A binder to this site on peptidase inhibitor I78 from Erythrobacteraceae had to meet a chemically mixed surface, where aromatic and aliphatic side chains lay among acidic residues and arginines. The problem was to cover the nonpolar parts without leaving nearby polar groups unsatisfied. All structures and binding effects described here were computed, and experiments might show otherwise.

Target sequence: MRIPILTSLALPLAACAGNAEPAETPADRMRQLTGGMCDADAVQNYLGRQANDEIGEEIVEKSGATILRWGPPYSNWTMDYRSNRVNVRYDAAMTITEITCG

Starting nanobody sequence, numbered sequentially rather than by an antibody scheme: QVQLVESGGGLVQAGGSLRLSCAASGRTDDITAMGWFRQAPGKEREFVAAIGLLTGSTYYADSVKGRFTISRDNAKNTVYLQMNSLKPEDTAVYYCAASLALASIRSPDEVDYWGQGTQVTVSS

Predicted structure:
């Protein structure tokens, strides 16, 4: 009589899925190490969309930036330049009018 | 860079009120959200309240809803936390927090800049 293998106690630690971000990819790790280089060309399809919280986070993610600077109507920014910042300007109707890096 | 300076902490009796202020300076155009966290001795820093700068939407921890109100003075780059009906359990160091990329901040991992903290002590 053979005892079959016992315990494949797969303890699925499902707790991770509830509040964990997706597993970090090598590209994500490199972006963190380099501070994220903004690519405004990757996000020009957002021109004409309504500015809102979800769209802003999408623009940050897809541009590769680590800083988002909103540009409200009639406002001016400081004159500094940052290679990891995406700038998103919108008008009084909340329509995105310009997306740049710097 | 951004600097955050808190004020308004102190000692107060249970049932009382305090108003915390956080003044942001430096590159404030980069701030997308501000908020408050707190840390009691021996505990992890926990979320209290946040306000998003695009829409002005506010968010609260369940333990403070109805008692605390976060607000912003657009002219002064200043965020306030009005704390009413204070309880001894609210005793903690309160930290101002800012994000440069997110619409709100709900965990310490989402914070890009911290203030130095201000003590709030609620006596029974």
């Amino acid at each position: 009589m053979r005892i079959p293998i016992l315990t494949s106690l797969a303890l699925p630690l499902a707790a991770c899925a509830g509040n964990a971000e997706p597993a970090e990819t090598p590209a994500d790790r490199m972006r963190q190490l380099t501070g994220g280089m903004c690519d405004a060309d990757a996000v020009q399809n957002y021109l004409g969309r309504q500015a809102n919280d979800e769209i802003g986070e999408e623009i940050v993610e897809k541009s590769g930036a680590t800083i988002l600077r909103w540009g409200p109507p009639y406002s001016n920014w400081t004159m500094d330049y940052r290679s990891n910042r995406v700038n998103v300007r919108y008008d009084a109707a909340m329509t995105i009018t310009e997306i740049t890096c710097g | 860079q951004v600097q955050l300076v808190e004020s308004g902490g102190g000692l107060v009796q249970a049932g009382g009120s305090l108003r915390l202020s956080c003044a942001a300076s430096g590159r404030t155009d980069d701030i997308t959200a501000m908020g408050w966290f707190r840390q009691a001795p021996g505990k992890e820093r926990e979320f209290v309240a946040a306000i998003g700068l695009l829409t002005g939407s506010t968010y609260y921890a369940d333990s403070v809803k109805g008692r605390f109100t976060i607000s912003r003075d657009n002219a002064k780059n200043t965020v306030y936390l009005q704390m009413n009906s204070l309880k001894p359990e609210d005793t903690a160091v309160y930290y101002c927090a800012a994000s440069l990329a997110l619409a709100s901040i709900r965990s310490p991992d989402e914070v890009d800049y911290w203030g130095q903290g201000t003590q709030v002590t609620v006596s029974s």

In the starting model, the binder's CDR1 loop paired Arg27 with target Asp80, and Asp30 with target Arg82 and Arg85. In CDR2, Leu54 rested on the target's Asn52, Trp70, Tyr90 and Met94, while Leu100 in CDR3 shared a backbone hydrogen bond with target Leu68. Each round mutated the best design so far, termed the template, and was compared with it. All mutations were in the binder.

In round 1, making Thr32→Asn, Thr55→Gly and Leu100→Gln raised predicted binding. Asn32 kept the threonine's contact with target Leu68 and added a hydrogen bond to its backbone. Gln100 retained the leucine's contacts with target Ile67 and Leu68. Thr55 had only grazed target Asp53, but with glycine there, the backbone of binder residues 54 to 57 hydrogen-bonded to it. Removing a branched side chain may have let the loop close around the aspartate, although no mutation was tested alone. This design became the template.

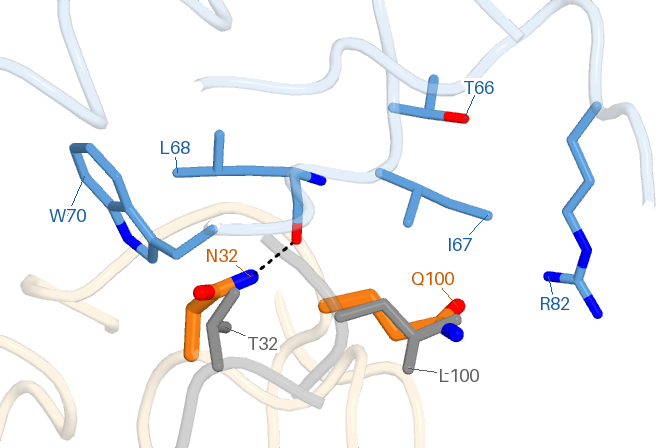
Leu100→Gln and Thr32→Asn near target Ile67, Leu68 and Trp70, with old side chains in gray, new ones in orange and target residues in blue. These views use one predicted model apiece and draw its polar contacts as dashes; only those that persist from model to model count as bonds in the text.

Round 2 modelled Gln100→Thr with Leu102→Val and placed the pair far below the template. Gln100 had lain against target Ile67 and Leu102 against target Glu57, but the variant could not be positioned reliably, leaving the cause unresolved.

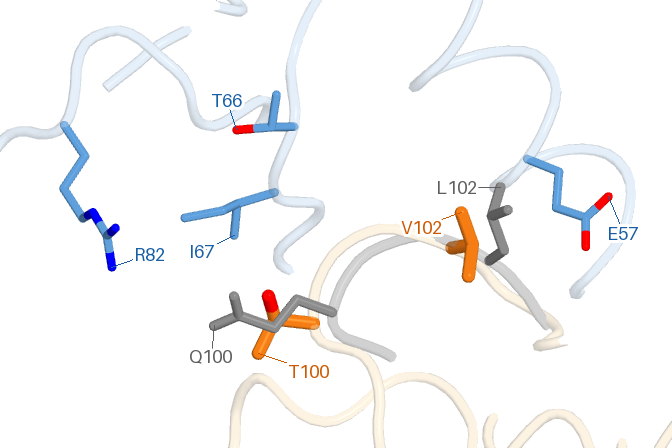
Gln100→Thr and Leu102→Val with target Glu57, Thr66, Ile67 and Arg82.

According to the model, Leu53→Trp, Leu54→Phe, Ser57→Val and Leu102→Val in round 3 likely enhanced binding. Leu53 had scarcely reached the target, whereas Trp53 lay against target Trp70 and Pro72 and hydrogen-bonded to target Tyr90 and, through its backbone, Asp53. Phe54 extended the leucine's packing to target Asp53 and Met94. Val57 gave up the serine's hydrogen bonds to target Asp53, and Val102 lost the contact with target Glu57. Fuller coverage of the aromatic patch plausibly outweighed these losses, and all four mutations were carried forward. Valine at 102 was thus tolerated here, casting suspicion on Thr100 in round 2.

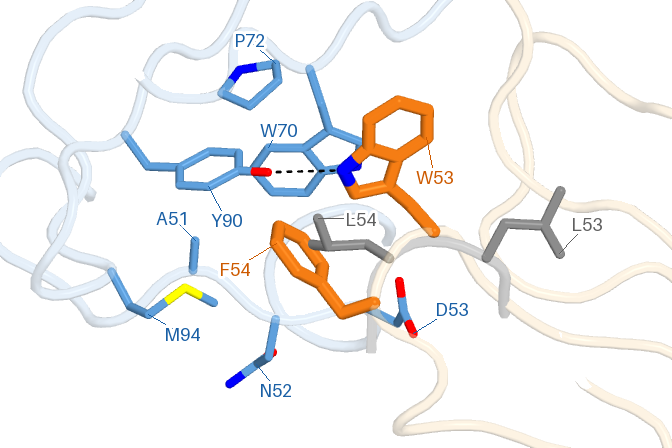
Leu53→Trp and Leu54→Phe with target Asp53, Trp70, Pro72, Tyr90 and Met94.

Asp30→Ala with Gly55→Asp, in round 4, was predicted to be a major setback. No dependable binding mode emerged. Alanine removed the charge that had paired with target Arg82 and Arg85, while the new aspartate put a negative charge near target Asp53. Either could have been responsible.

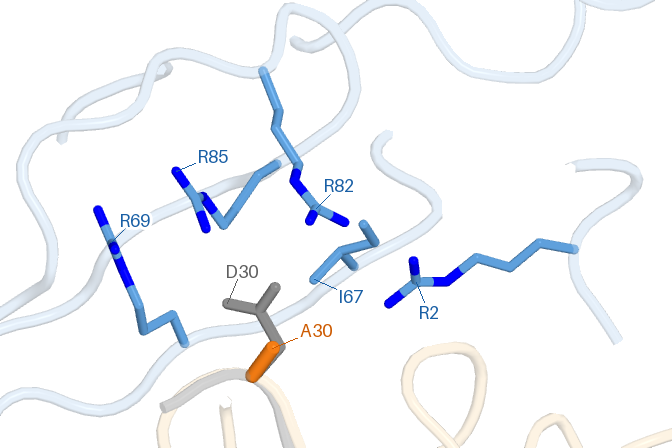
Asp30→Ala, laid onto the template's pose, with target Ile67, Arg69, Arg82 and Arg85.

In round 5, Ser104→Ile left the modelled binder about as sticky toward the target as before. Serine had only brushed target Glu57, and isoleucine found no lasting partner, suggesting that this position offered little surface to cover. The template was retained.

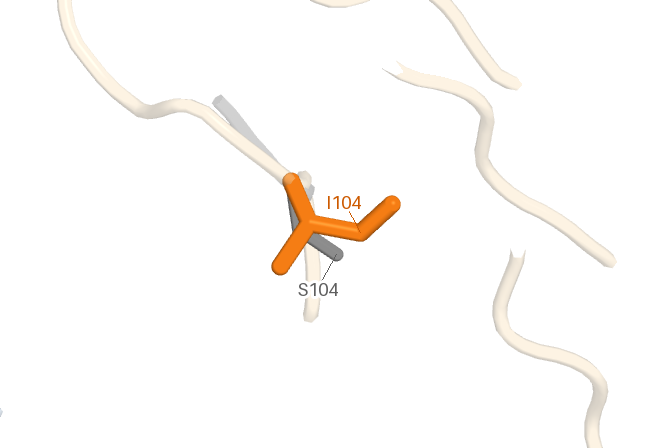
Ser104→Ile, with the old binder laid onto the new pose and no target residue close enough to draw.

When Asp29→Leu was made in round 6, predicted binding went up. Aspartate had contacted target Arg69 and Trp77 and hydrogen-bonded to target Thr78. Leucine instead settled against target Pro72 and Trp77, nonpolar rings that probably suited a hydrocarbon better than a carboxylate. Binder Arg27 took over hydrogen bonding to target Thr78, and Asn32 regained its bond to the target's Leu68 backbone, although Asp30 lost its salt bridge to target Arg82. Leu29 joined the template.

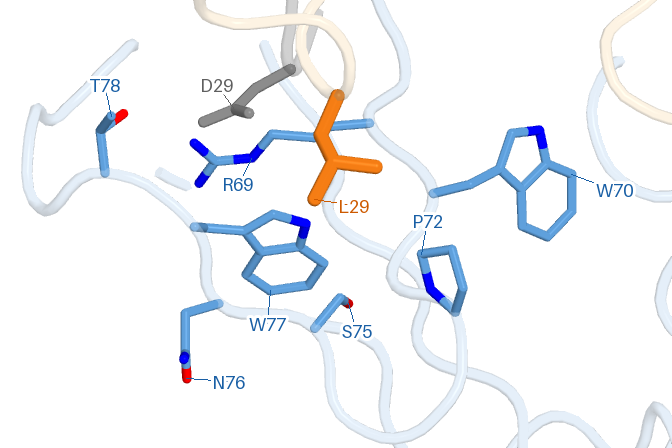
Asp29→Leu with target Arg69, Pro72, Trp77 and Thr78.

Modelling of Gly56→Ser with Val102→Pro in round 7 put the variant above the template. Ser56 kept glycine's backbone bond to target Asp53 and added hydrogen bonds to that residue's side chain and backbone. Pro102 covered the target's Gly56, Glu57, Val60 and Leu68, as valine had in the template, so any benefit may have come from stiffening CDR3. Elsewhere, binder Ser99 bonded to target Arg31 and binder Asp112 to target Thr25. Both mutations were kept, with their separate contributions unknown.

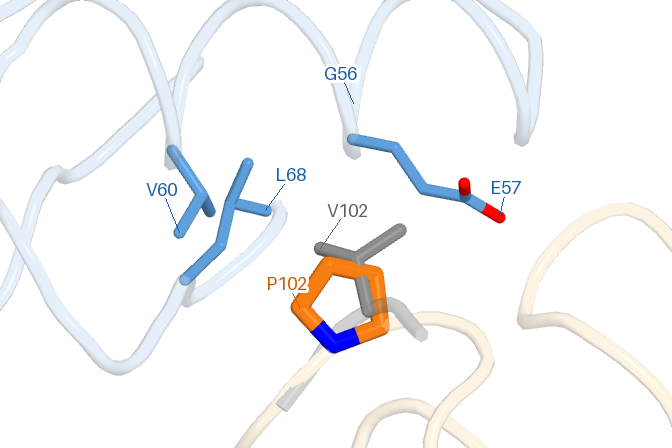
Val102→Pro, with the old binder laid onto the new pose, beside target Gly56, Glu57, Val60 and Leu68.

In round 8, the model indicated that Ser99→Gly with Asp109→Asn likely diminished binding. Glycine lost the serine's hydrogen bond to target Arg31, while position 109 gave up only a marginal contact with target Ala27. Binder Gln100 also lost its backbone bond to target Leu68, and Pro102 slipped off target Glu57 and Val60, consistent with a loosened CDR3.

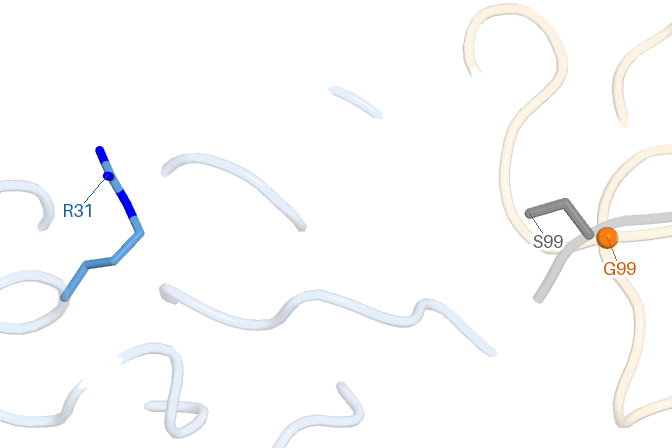
Ser99→Gly with target Arg31.

Trp53→Leu with Phe54→Leu, in round 9, was a large computed setback. Both leucines still touched target Trp70, but position 53 lost its hydrogen bond to target Tyr90 and position 54 its packing on target Asp53. The binder's more distant bonds to target Arg31 and Thr25 also disappeared. Smaller aliphatic groups apparently could not stand in for the aromatic pair.

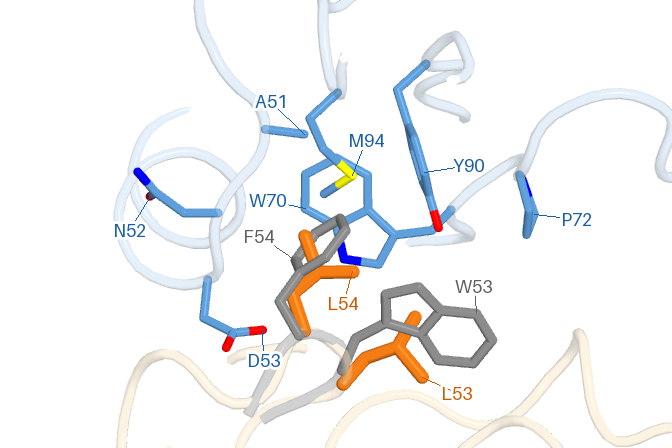
Trp53→Leu and Phe54→Leu with target Asp53, Trp70, Tyr90 and Met94.

In round 10, Trp53→Thr, Phe54→Met and Asp109→Trp rendered the binder far less sticky in the model. Met54 preserved most of the phenylalanine's contacts, missing target Ala51, and Trp109 remained as peripheral as the aspartate. Thr53 touched target Trp70 but no longer bonded to target Tyr90, suggesting that a short polar side chain could not replace the indole.

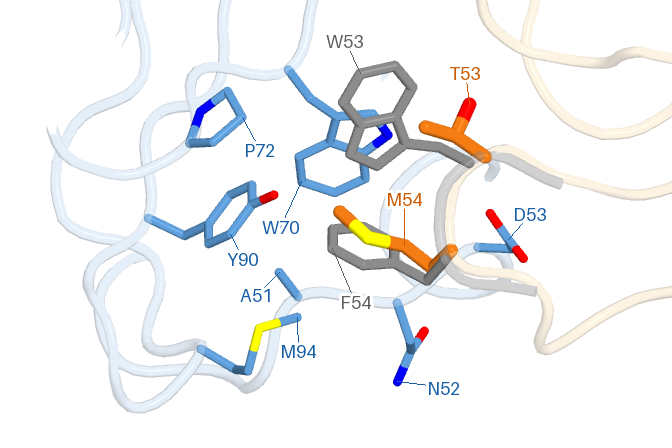
Trp53→Thr and Phe54→Met with target Ala51, Trp70, Tyr90 and Met94.

With Asp112→Arg in round 11, predicted binding stayed roughly where it was. Aspartate had hydrogen-bonded to target Thr25 and formed a salt bridge with target Arg31, but had also sat near the like-charged target Asp28. Arginine made no persistent contact, and binder Ser99 lost its bond to target Arg31. Relief of repulsion may have offset the losses, or these contacts may have mattered little. The template was unchanged.

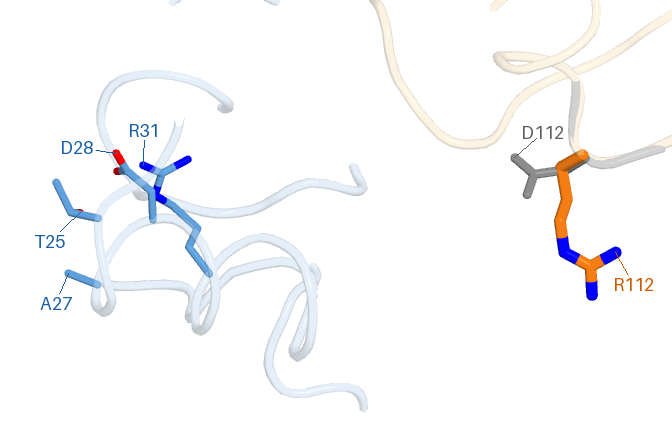
Asp112→Arg with target Thr25, Ala27, Asp28 and Arg31.

Round 12 evaluated Asn32→Tyr, Phe54→Val and Val57→Asn, and the prediction fell far below the template. The complex was too uncertain to interpret. Tyrosine may have crowded the spot where asparagine bonded to target Leu68, valine offered less surface than phenylalanine to the patch around target Trp70, and Asn57 replaced a side chain resting on target Asp53 and Glu54.

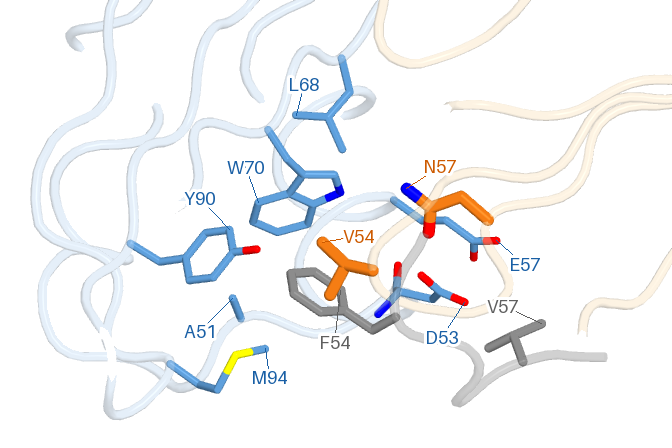
Phe54→Val and Val57→Asn with target Asp53, Trp70, Tyr90 and Met94.

By the model's account, Trp53→Leu alone in round 13 likely weakened binding greatly. Leucine kept the backbone bond to target Asp53 and contact with target Trp70, but could not hydrogen-bond to target Tyr90. The bonds to target Arg31 and Thr25 vanished again, and a new one from binder Asn32 to target Trp70 did not compensate. This isolated Trp53 as a major contributor, probably through both its broad ring and its indole NH, and its loss could by itself account for round 9.

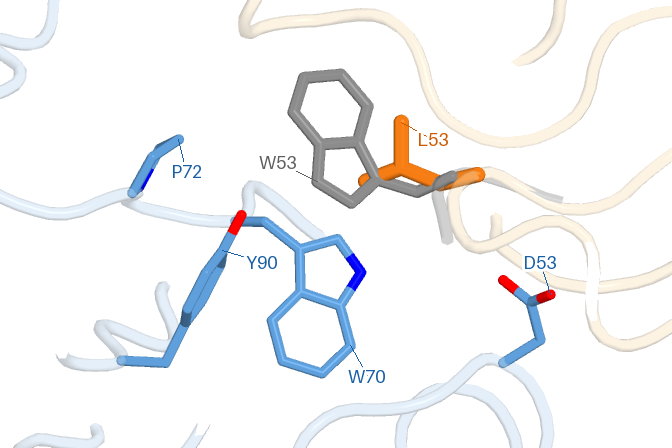
Trp53→Leu with target Asp53, Trp70, Pro72 and Tyr90.

Gly55→Ala, in round 14, was predicted to be a wash. Alanine preserved glycine's backbone hydrogen bond to target Asp53, so the loop appeared to have room for a methyl group. Glycine stayed in the template.

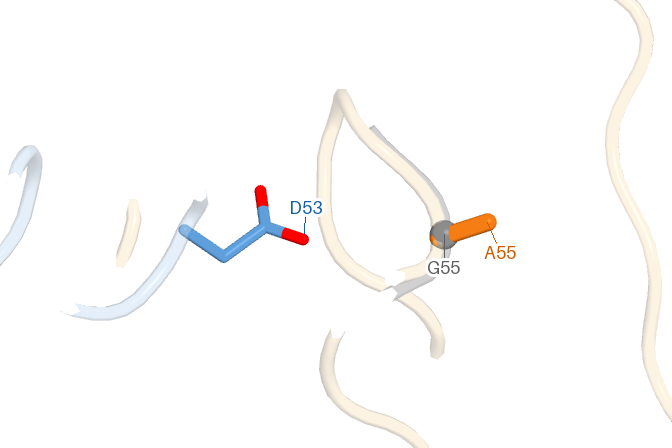
Gly55→Ala with target Asp53.

In round 15, Trp53→Gln, Phe54→Glu, Gly55→Lys and Gln100→Trp made the modelled binder much less sticky. It adopted no credible pose. The mutations stripped both rings from the patch around target Trp70, put charges into CDR2 and added bulk beside target Ile67. Losing Trp53 may have sufficed, so little could be inferred about the others.

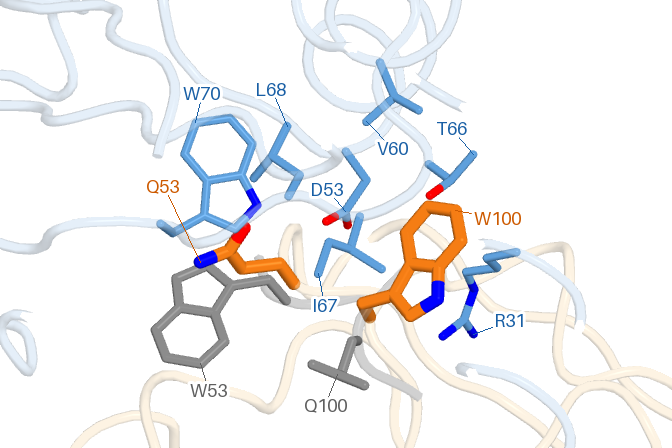
Trp53→Gln and Gln100→Trp, laid onto the template's pose, with target Asp53, Ile67, Leu68 and Trp70.

When round 16 introduced Asn32→Ser, Phe54→Leu, Gly55→Thr and Ser107→Gly, predicted binding dropped sharply. Placement on the target became uncertain even though Trp53 remained. Ser107 had made no regular contact, so the likelier causes were a shorter reach toward target Leu68, less coverage around target Trp70, or a branched residue beside target Asp53.

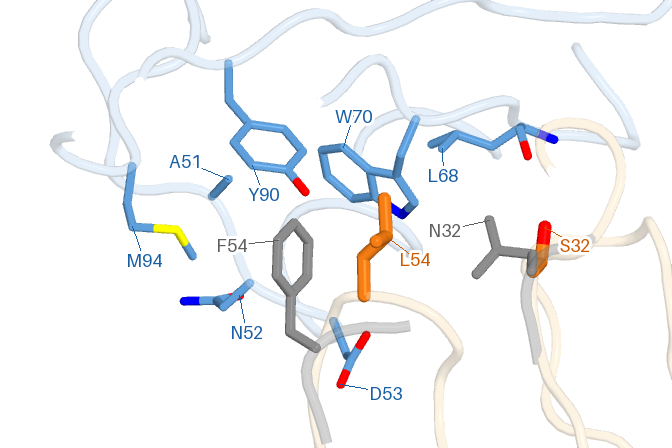
Phe54→Leu and Asn32→Ser, laid onto the template's pose, with target Asp53, Leu68, Trp70 and Tyr90.

Modelling of Arg27→Ile, Trp53→Ser and Asp109→Ser in round 17 ranked them far beneath the template. Ile27 lost the arginine's salt bridge to target Asp80 and hydrogen bond to target Thr78, and Ser109 shed a marginal contact. Ser53 kept only its backbone bond to target Asp53, abandoning target Trp70 and Tyr90. Since the tryptophan was removed too, the value of Arg27 remained unclear.

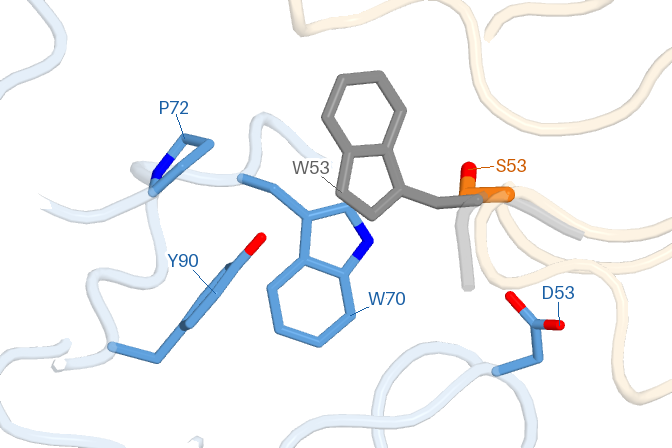
Trp53→Ser with target Asp53, Trp70, Pro72 and Tyr90.

The prediction for round 18 was that Leu29→Phe, Tyr59→Lys, Ser99→Ala and Ala103→Asp likely reduced binding. Phe29 kept contact with target Trp77 but traded target Pro72 for Arg69. Ala99 could not hydrogen-bond to target Arg31, and Asp103 brought a like charge close to target Glu57, which alanine had only skimmed. Position 59 stayed clear of the target. Any of the three interface changes could have contributed.

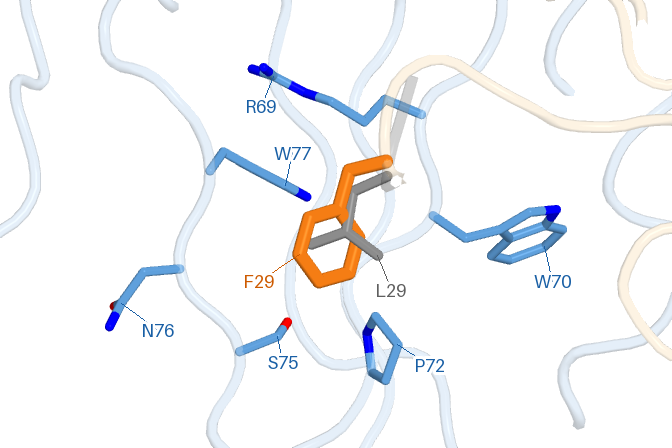
Leu29→Phe with target Arg69, Pro72 and Trp77.

In round 19, Leu29→Asp, Asn32→Thr, Phe54→Leu and Pro102→Leu together were a severe predicted setback. Asp29 formed a salt bridge with target Arg69 but left target Pro72 and Trp77. Thr32 touched target Leu68 without the hydrogen bond, Leu54 no longer packed on target Asp53, and Leu102 kept only target Glu57 from the proline's partners. Binder Trp53 also lost its bond to target Tyr90, suggesting that its fit depended on the surrounding residues.

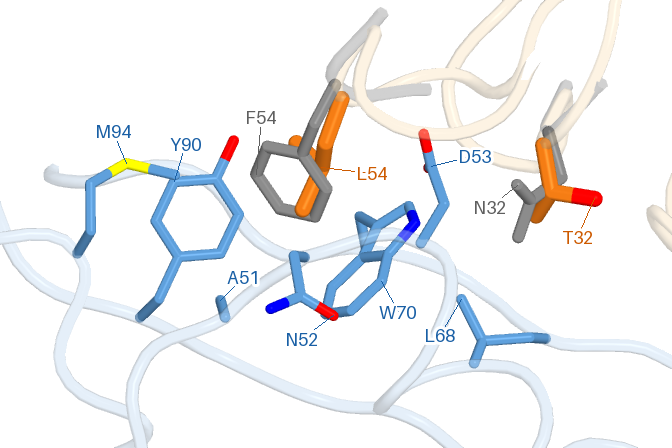
Phe54→Leu and Asn32→Thr with target Asp53, Leu68, Trp70 and Tyr90.

The best design overall was that of round 7, which had a confidently modelled interface and was predicted to bind far better than the start. It carried Asp29→Leu, Thr32→Asn, Leu53→Trp, Leu54→Phe, Thr55→Gly, Gly56→Ser, Ser57→Val, Leu100→Gln and Leu102→Pro.

Its sequence was: QVQLVESGGGLVQAGGSLRLSCAASGRTLDINAMGWFRQAPGKEREFVAAIGWFGSVTYYADSVKGRFTISRDNAKNTVYLQMNSLKPEDTAVYYCAASQAPASIRSPDEVDYWGQGTQVTVSS

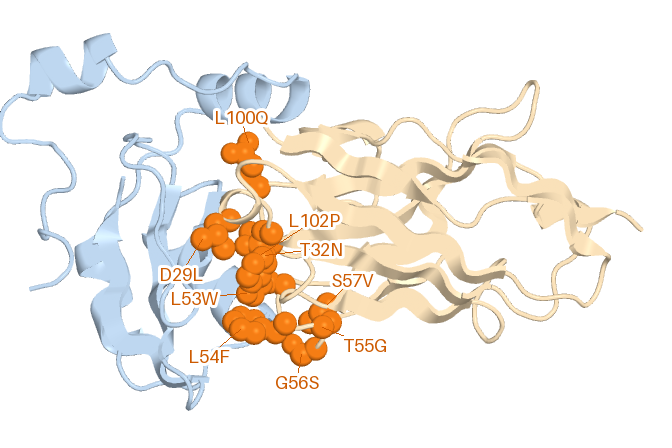
The final complex, with the target in pale blue, the binder in pale orange and side chains that differ from the start as orange spheres.

For this target, the predictions most clearly favored tryptophan at binder position 53, against target Trp70 and Tyr90, and leucine at 29, against target Pro72 and Trp77. They also favored a small residue, glycine or alanine, at 55, within a CDR2 turn that hydrogen-bonded to target Asp53. Support for Phe54 on the aromatic patch, Ser56 beside target Asp53, Asn32 and Gln100 along target Leu68, and Pro102 near target Val60 came only from combined mutations. The same held for keeping Arg27, Asp30 and Ser99 opposite the target's Asp80, Arg85 and Arg31, respectively. Positions 104 and 112 tolerated substitution without benefit. The predictions argued against shrinking Trp53 or returning aspartate to 29 and, more tentatively, against shrinking Phe54, putting branched or charged residues at 55, or placing acidic groups beside the target's Asp53 and Glu57.